The target was the lysozyme inhibitor LprI N-terminal domain-containing protein from Pseudoalteromonas.

Target sequence: MAVLKQISTQRVFAGGIKDAAHAEHIAKQAEVAENDYELIFDELEIQALRRALYSKESDYLFFDYMAAVTEFGETSSEAVAAKQAWLTQRNAIKATYTKPE

Starting nanobody, numbered sequentially along the chain: QVQLVETGGGLVQPGGSLRLSCAASGFPFSRLFAGWARQVPGKGLEWVSYITTDGNPYYQDSVKGRFTISRDNAKSTVYLQMNSLKPEDTAVYYCATVDVEDEDEGGEISWGQGTQVTVSS

Structure prediction before any mutation:
């Protein structure tokens, strides 16, 4: 189950949140603006959410990187650039869903 | 650090089959992409197949339909079933893993020591 944290105060104001639609409803009742809360999932939920986005948005870049390694060599400028493209997208996805401390 | 140990290589006739295994230790295997690369003498390293943390496989075109990758997270092991082997499949096969959940570092490939696969009459 996830919690809602108000960005401006850094305070958790709701728990037992199931999804984004539930979060929106509860935030509205709490008079927290749409852009002033974040939904925080537990670690297993974060892993699942990240995996879904990796599958859509970054895994194909990993394929591109491996193809470049095969054709040009791991230390080639083509493989290095492809690796960077993959890591940039993957790390953006990780930043979207931050694991709890 | 992850340690990777390959087994299952050997000599096989064309059309034959081999199953490679790679046992991982020293790191939570469920966080790892796992796969296989091969090196033919006199050529560079070539990716063969990998499998994502949630079990989605990918194959190089030259092995599709003949090779099957799988993983067993309980045993920290990735497998490569190689069927309909051809002389051009002869290579040293390396297990490889990548930690995709690393918050501080990502994309560094960990390699095993390799196992020889020879397809010859």
């Amino acid at each position: 189950m996830a919690v809602l944290k108000q960005i401006s105060t850094q305070r958790v104001f709701a728990g037992g949140i199931k999804d984004a639609a539930h979060a929106e409803h509860i935030a509205k009742q709490a008079e927290v603006a749409e852009n002033d809360y974040e939904l925080i999932f537990d670690e297993l939920e974060i892993q699942a959410l990240r995996r879904a986005l990796y599958s859509k948005e970054s895994d194909y870049l990993f394929f591109d990187y491996m193809a470049a390694v095969t054709e040009f060599g791991e230390t080639s400028s083509e493989a290095v650039a492809a690796k960077q493209a993959w890591l940039t997208q993957r790390n953006a996805i990780k930043a979207t869903y931050t694991k709890p401390e | 650090q992850v340690q990777l140990v390959e087994t299952g290589g050997g000599l096989v006739q064309p059309g034959g089959s081999l199953r490679l295994s790679c046992a991982a230790s020293g790191f939570p295997f469920s966080r790892l992409f796992a796969g296989w690369a091969r090196q033919v003498p006199g050529k560079g390293l070539e990716w063969v197949s990998y499998i994502t943390t949630d079990g989605n496989p990918y194959y190089q075109d030259s092995v599709k339909g003949r090779f099957t990758i799988s993983r067993d997270n309980a045993k920290s092991t990735v497998y490569l079933q190689m069927n309909s082997l051809k002389p051009e499949d002869t290579a040293v096969y390396y297990c490889a893993t990548v930690d995709v959940e690393d918050e501080d570092e990502g994309g560094e490939i960990s390699w095993g020591q390799g196992t020889q696969v020879t397809v010859s009459s």

All structures and binding outcomes here were predicted by computer, and none was measured.

Under D102Q+E103D, predicted affinity for the target held steady. Both mutations lay in the binder's CDR3, where one removed a negative charge and the other shortened an acidic side chain. Neither the starting nanobody nor this variant could be placed reliably on the target, so there were no contacts to compare. The starting sequence remained the working design.

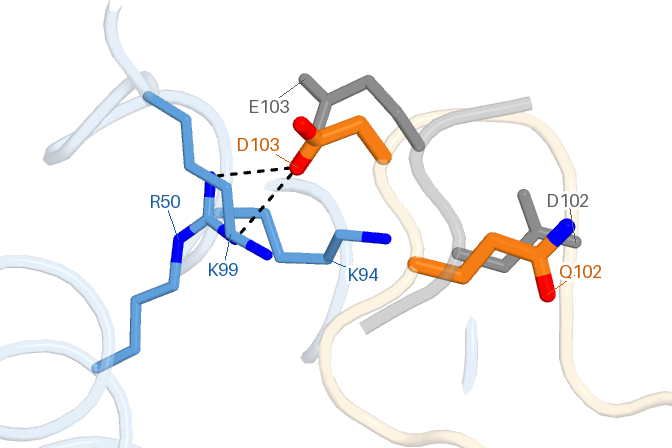
Binder mutations D102Q+E103D with target R50, K94 and K99, showing old side chains in gray, new ones in orange and target residues in blue. Here and below, any dashes link polar atoms that lie close in one sampled model; the discussion ignores those that don't recur across predictions.

The F33R+Y50K+G106A+I109M variant was set against the working design, and its predicted binding was inferior. Aromatic rings in CDR1 and CDR2 gave way to flexible, positively charged side chains, alongside two milder changes in CDR3. Losing the rings may have cost packing surface, but with no dependable pose that was only a guess. The variant was dropped.

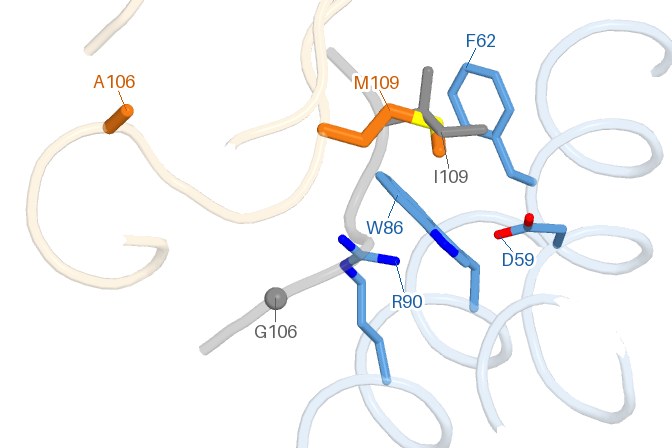
G106A and I109M with target D59, F62, W86 and R90, the old binder superposed on the new pose.

Relative to the working design, F33L+T52R+D54T+N56F was predicted to make the nanobody a poorer binder. It replaced the CDR1 ring with leucine and made CDR2 bulkier and more positive. The binding mode stayed unresolved, leaving no contacts to account for the decline, and the mutations were not kept.

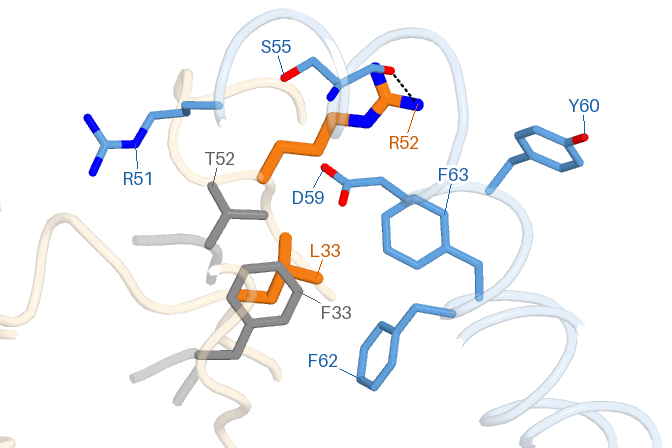
F33L and T52R with target R51, S55, D59, Y60, F62 and F63.

With Y58W+G107K, the binder was predicted to be about as tight as the working design. A larger ring in CDR2 and a lysine in CDR3 still gave no well-defined complex, so the tie said little about either position. The starting sequence stayed in place.

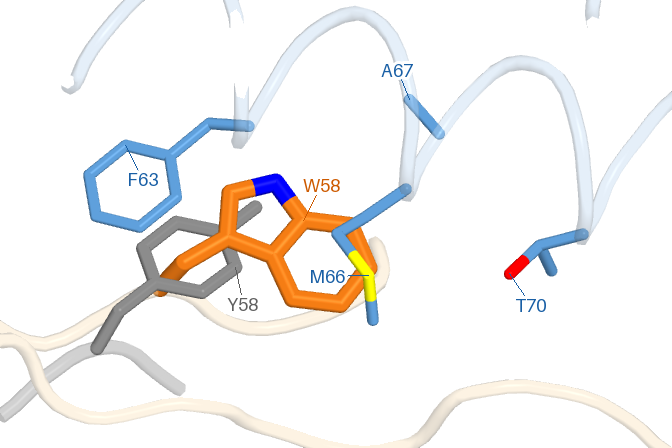
Y58W with target F63, M66, A67 and T70.

After T53K+D54L+D102T+E108V, modelled binding deteriorated. The variant shed three acidic side chains across CDR2 and CDR3 and gained a lysine. Its position on the target was again uncertain, so the loss could not be traced to any interaction, and it was set aside.

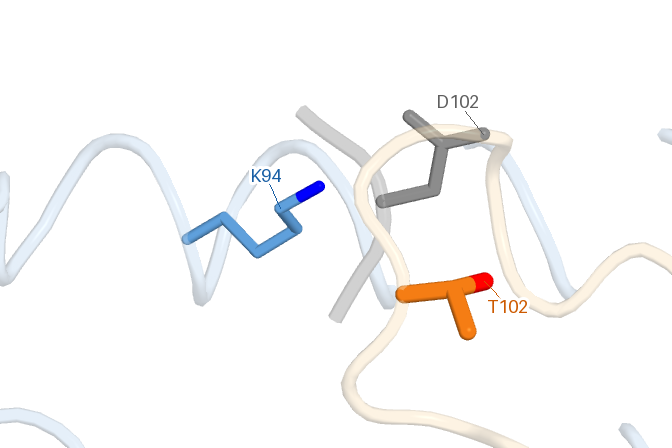
D102T with target K94.

Against the target, F33Y+D102G+E105S+G106N was predicted to perform far better than the working design, and it took over that role. A well-defined complex now appeared. The binder's Y33, in CDR1, hydrogen bonded to target D59 and packed against D59 and F62. Tyrosine plausibly suited this spot because it offered a hydroxyl to the acid while keeping a ring for the aromatic neighbour.

In CDR3, the backbones of G102, S105 and N106 hydrogen bonded to target K94, R90 and K83, respectively. Removing two acids near these basic residues might have seemed unhelpful, but the smaller side chains at 102 and 105 may have let the main chain approach closely. Since the four mutations came together, none could take the credit alone.

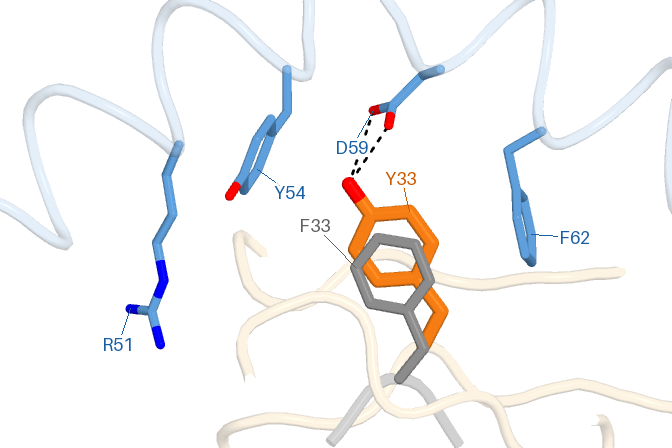
F33Y with target R51, Y54, D59 and F62.

Under Y33Q+T53A+N56L+S105I, predicted affinity fell sharply, and the variant was discarded. The complex lost its definition. The binder's T53 and N56 had only grazed target R51 and S55, so suspicion fell on the other two positions. Glutamine lacked the ring that Y33 had laid against target F62, and a branched isoleucine may have disturbed the backbone bond from binder position 105 to target R90.

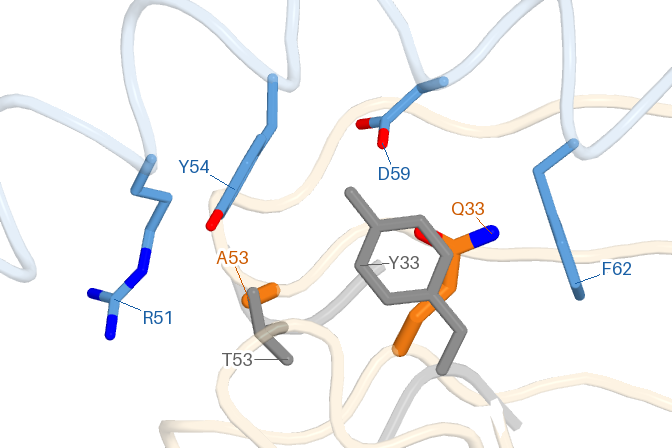
Y33Q and T53A with target R51, Y54, D59 and F62.

When Y33H+N106A was compared with the working design, its computed binding proved weaker. The binder's H33 still packed on target F62 but no longer engaged D59, perhaps because histidine has a shorter reach. A106 packed on target L87, whereas N106 had made a backbone bond to K83.

Other CDR3 contacts shifted too. Binder V100 lost its packing on target Y54 and its backbone bond to K94, and binder E101 left target R51 for a salt bridge with R90. New packing of V98 on target M66 and V100 on target R90 apparently did not compensate, so Y33 and N106 were retained.

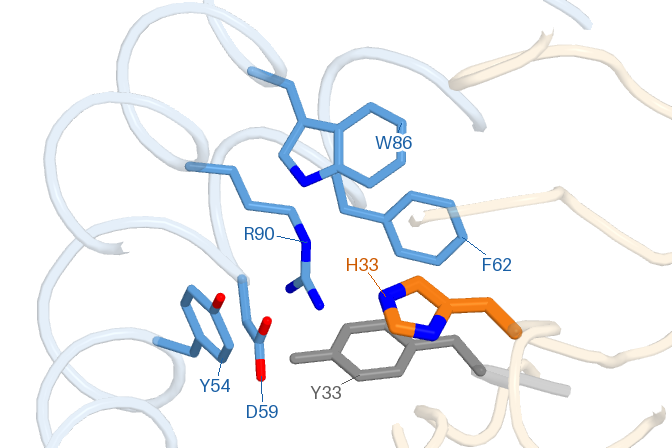
Y33H with target Y54, D59, F62, W86 and R90.

A34V+D54S made the nanobody a roughly equivalent binder in the predictions. Its CDR1 position 34 had no lasting contact with the target as either alanine or valine. In CDR2, D54 had packed on target R51, while the serine only brushed R51 and S55, and the nearby binder N56 gained a hydrogen bond to S55. These small changes may have offset each other, and neither mutation was carried forward.

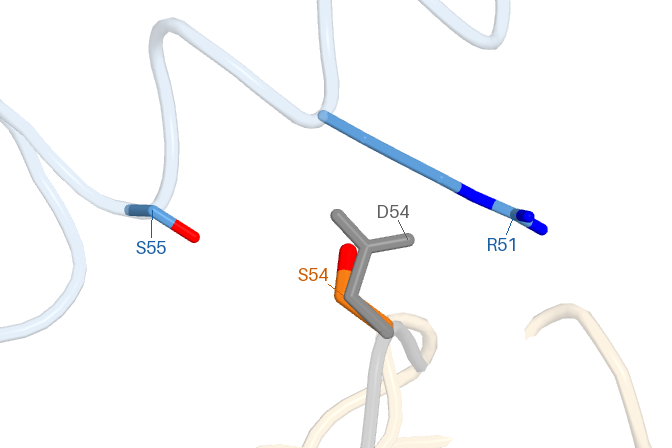
D54S with target R51 and S55.

With D54Q+Y58D+V98I+V100Q, the binder was expected to be looser than the working design. Much of the local packing survived: binder Q54 still met target R51, D58 met F63, and I98 met F62 and W86. A carboxylate was probably a poor substitute for a ring beside F63, however. Binder Q100 kept its contact with target Y54 and its backbone bond to K94, but lost the valine's packing on W86 and met R90 through packing instead of a backbone bond.

Elsewhere, binder N106 and G107 lost their backbone bonds to target K83 and Y65, and binder L45 left target T70. Although binder W47 and T52 gained packing on target M66 and F63, CDR3 seemed less well seated. The working design was unchanged.

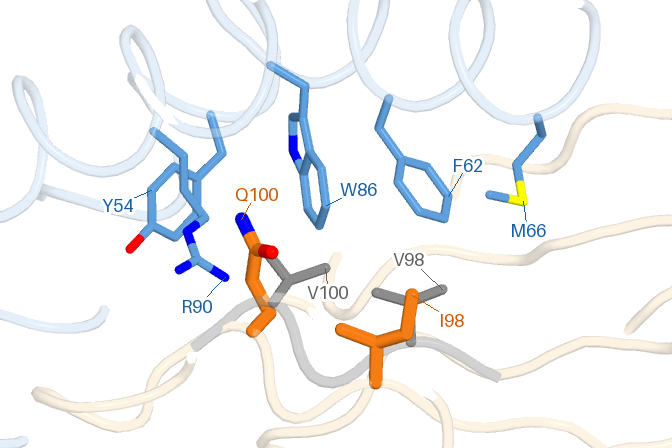
V98I and V100Q with target Y54, F62, M66, W86 and R90.

Following S105L+G107R, predicted binding deteriorated steeply, and no reliable pose remained. Both CDR3 residues had been small and had bonded through their backbones, S105 to target R90 and G107 to target Y65. Large side chains may have crowded this close approach, and arginine also brought positive charge to a loop already facing basic residues. The pair was rejected.

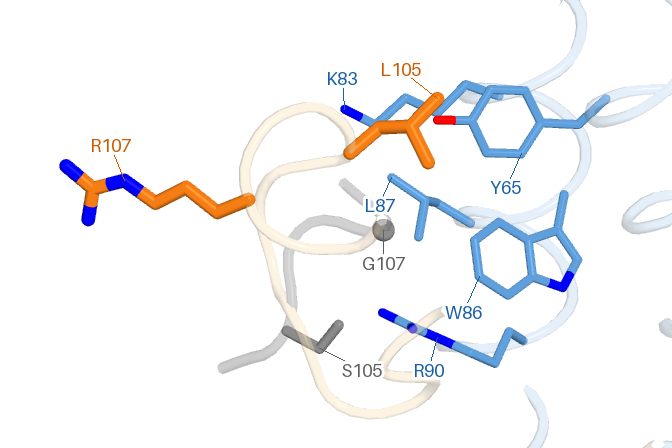
S105L and G107R with target Y65, K83, W86, L87 and R90, the variant superposed on the earlier design's pose.

The R31N+V98A+G102Y+I109W variant performed far worse than the working design in the modelling and was also dropped. It had no settled position on the target. Binder R31 had scarcely reached target Q47, but the three CDR3 residues had been well engaged. Alanine offered less than V98 had to target F62 and W86, and tyrosine added bulk where G102 had bonded to target K94. Tryptophan may have been too large for the patch of target Y65, M66, V69 and E74 that I109 had occupied.

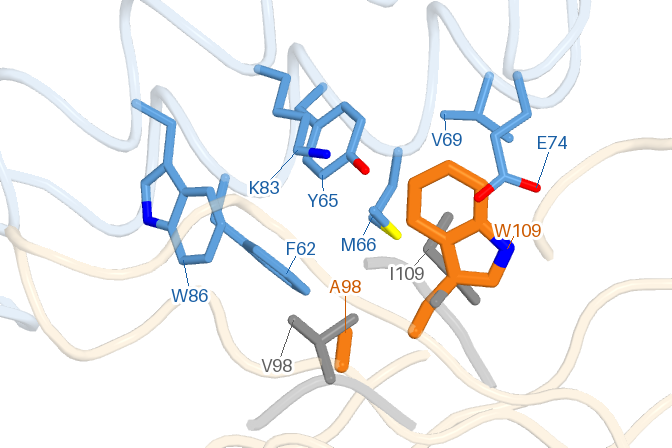
V98A and I109W with target F62, Y65, M66, V69, E74 and W86, the variant overlaid on the earlier design's pose.

Under Y33P+D54P+Y58F+S105F, computed affinity dropped markedly, and the pose became uncertain. Phenylalanine at binder position 58 could in principle have preserved the packing on target F63. The prolines, though, restricted the CDR1 and CDR2 backbones and removed side chains that had met target D59, F62 and R51. F105 again put bulk at the backbone bond to target R90. Any of these could have contributed, and none of the mutations was kept.

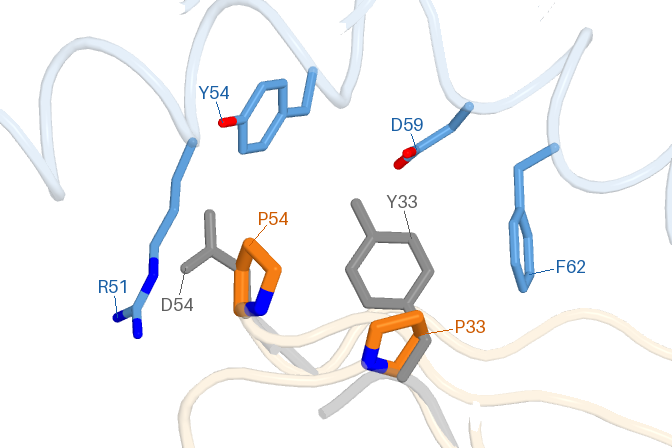
Y33P and D54P with target R51, Y54, D59 and F62, the variant placed on the earlier design's pose.

Set against the working design, Y58R+V100A+G102L+N106D showed far inferior predicted binding. Here the complex stayed interpretable. Binder R58 still packed on target F63, and D106 kept the backbone bond to target K83. A100 held on to target R90 but lost the packing on Y54 and W86 and the bond to K94, while L102 only skimmed R90 and K94. Binder E101 and framework W111 also let go of target R51 and E74. Losing both backbone bonds to K94, along with the valine's aromatic contacts, was a plausible cause. The variant went no further.

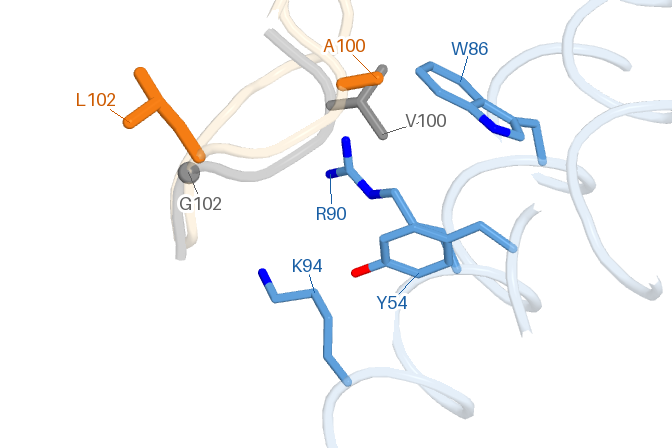
V100A and G102L with target Y54, W86, R90 and K94.

L32A+D54S was predicted to make the nanobody a better binder, and it became the working design. Neither leucine nor alanine at CDR1 position 32 touched the target consistently, and S54 made lighter contact with target R51 than the aspartate had. The only gain was packing of binder E101 on target Y54, so the contacts explained little. Because D54S had been neutral alongside A34V, L32A may have helped indirectly through loop shape, but it was never tried alone.

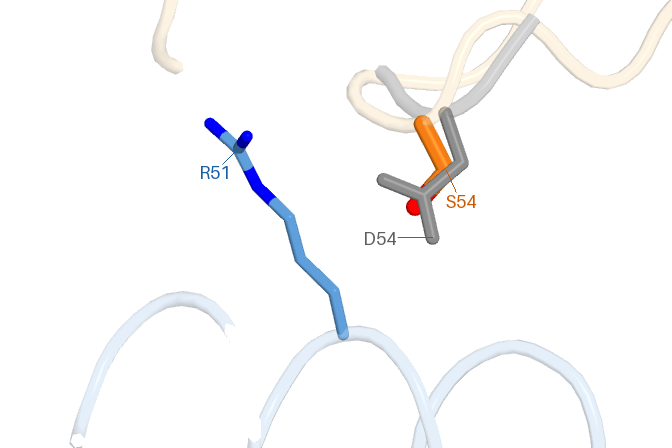
D54S with target R51.

With G102D+E103L+S105E+N106G, the binder was predicted to be far looser, and the working design stood. Three mutations restored the starting CDR3 residues at positions that had bonded to target K94, R90 and K83, including S105, which now made an additional hydrogen bond to R90. The fourth removed binder E103, which had formed salt bridges with target R50 and K99. No clear pose survived, suggesting that Y33 could not hold the complex without a suitable CDR3.

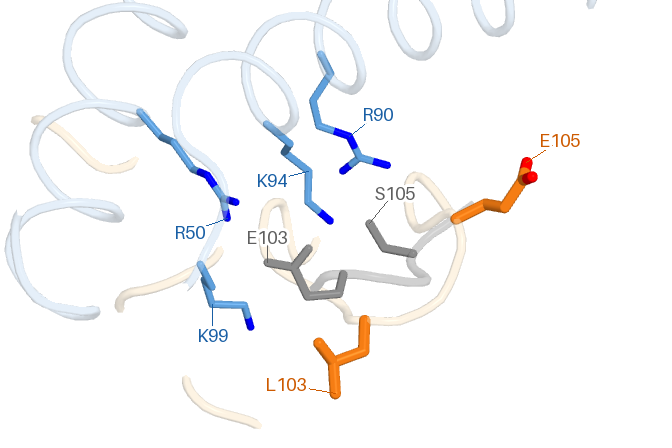
E103L and S105E with target R50, R90, K94 and K99.

The best design overall was L32A+F33Y+D54S+D102G+E105S+G106N, which had a well-defined modelled interface and far better predicted binding than the start.

Final sequence: QVQLVETGGGLVQPGGSLRLSCAASGFPFSRAYAGWARQVPGKGLEWVSYITTSGNPYYQDSVKGRFTISRDNAKSTVYLQMNSLKPEDTAVYYCATVDVEGEDSNGEISWGQGTQVTVSS

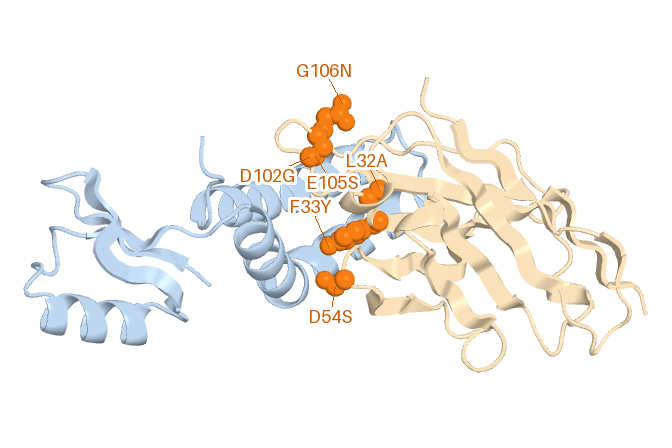
The whole final complex, with the target in pale blue, the binder in pale orange and side chains that differ from the start as orange spheres.

The predictions favored a binder that covered the target's hydrophobic helical face with rings and medium-sized aliphatic side chains. Binder Y33 supplied a ring for target F62 and a hydrogen bond for D59, while Y50 packed on target F62, F63 and M66, and Y58 on F63. Valines at binder positions 98 and 100 met target W86, and I109 lay against target Y65, M66, V69 and E74. From the framework, L45 packed on target T70 and W111 hydrogen bonded to target E74.

Along the target's basic patch, the predictions favored close main-chain contact. Binder V100, G102, S105 and N106 bonded through their backbones to target K94, R90 and K83, and G107 to target Y65. Small residues suited binder positions 102, 105 and 107. Acids fitted at particular sites, with binder E101 pairing with target R51, and E103 with target R50 and K99.

The changes to avoid were replacing the tyrosine at binder position 33, putting bulk at 102, 105 or 107, restoring acids at 102 and 105, and shrinking the valines at 98 and 100. Every variant combined several mutations, so these preferences remained inferences from groups of changes.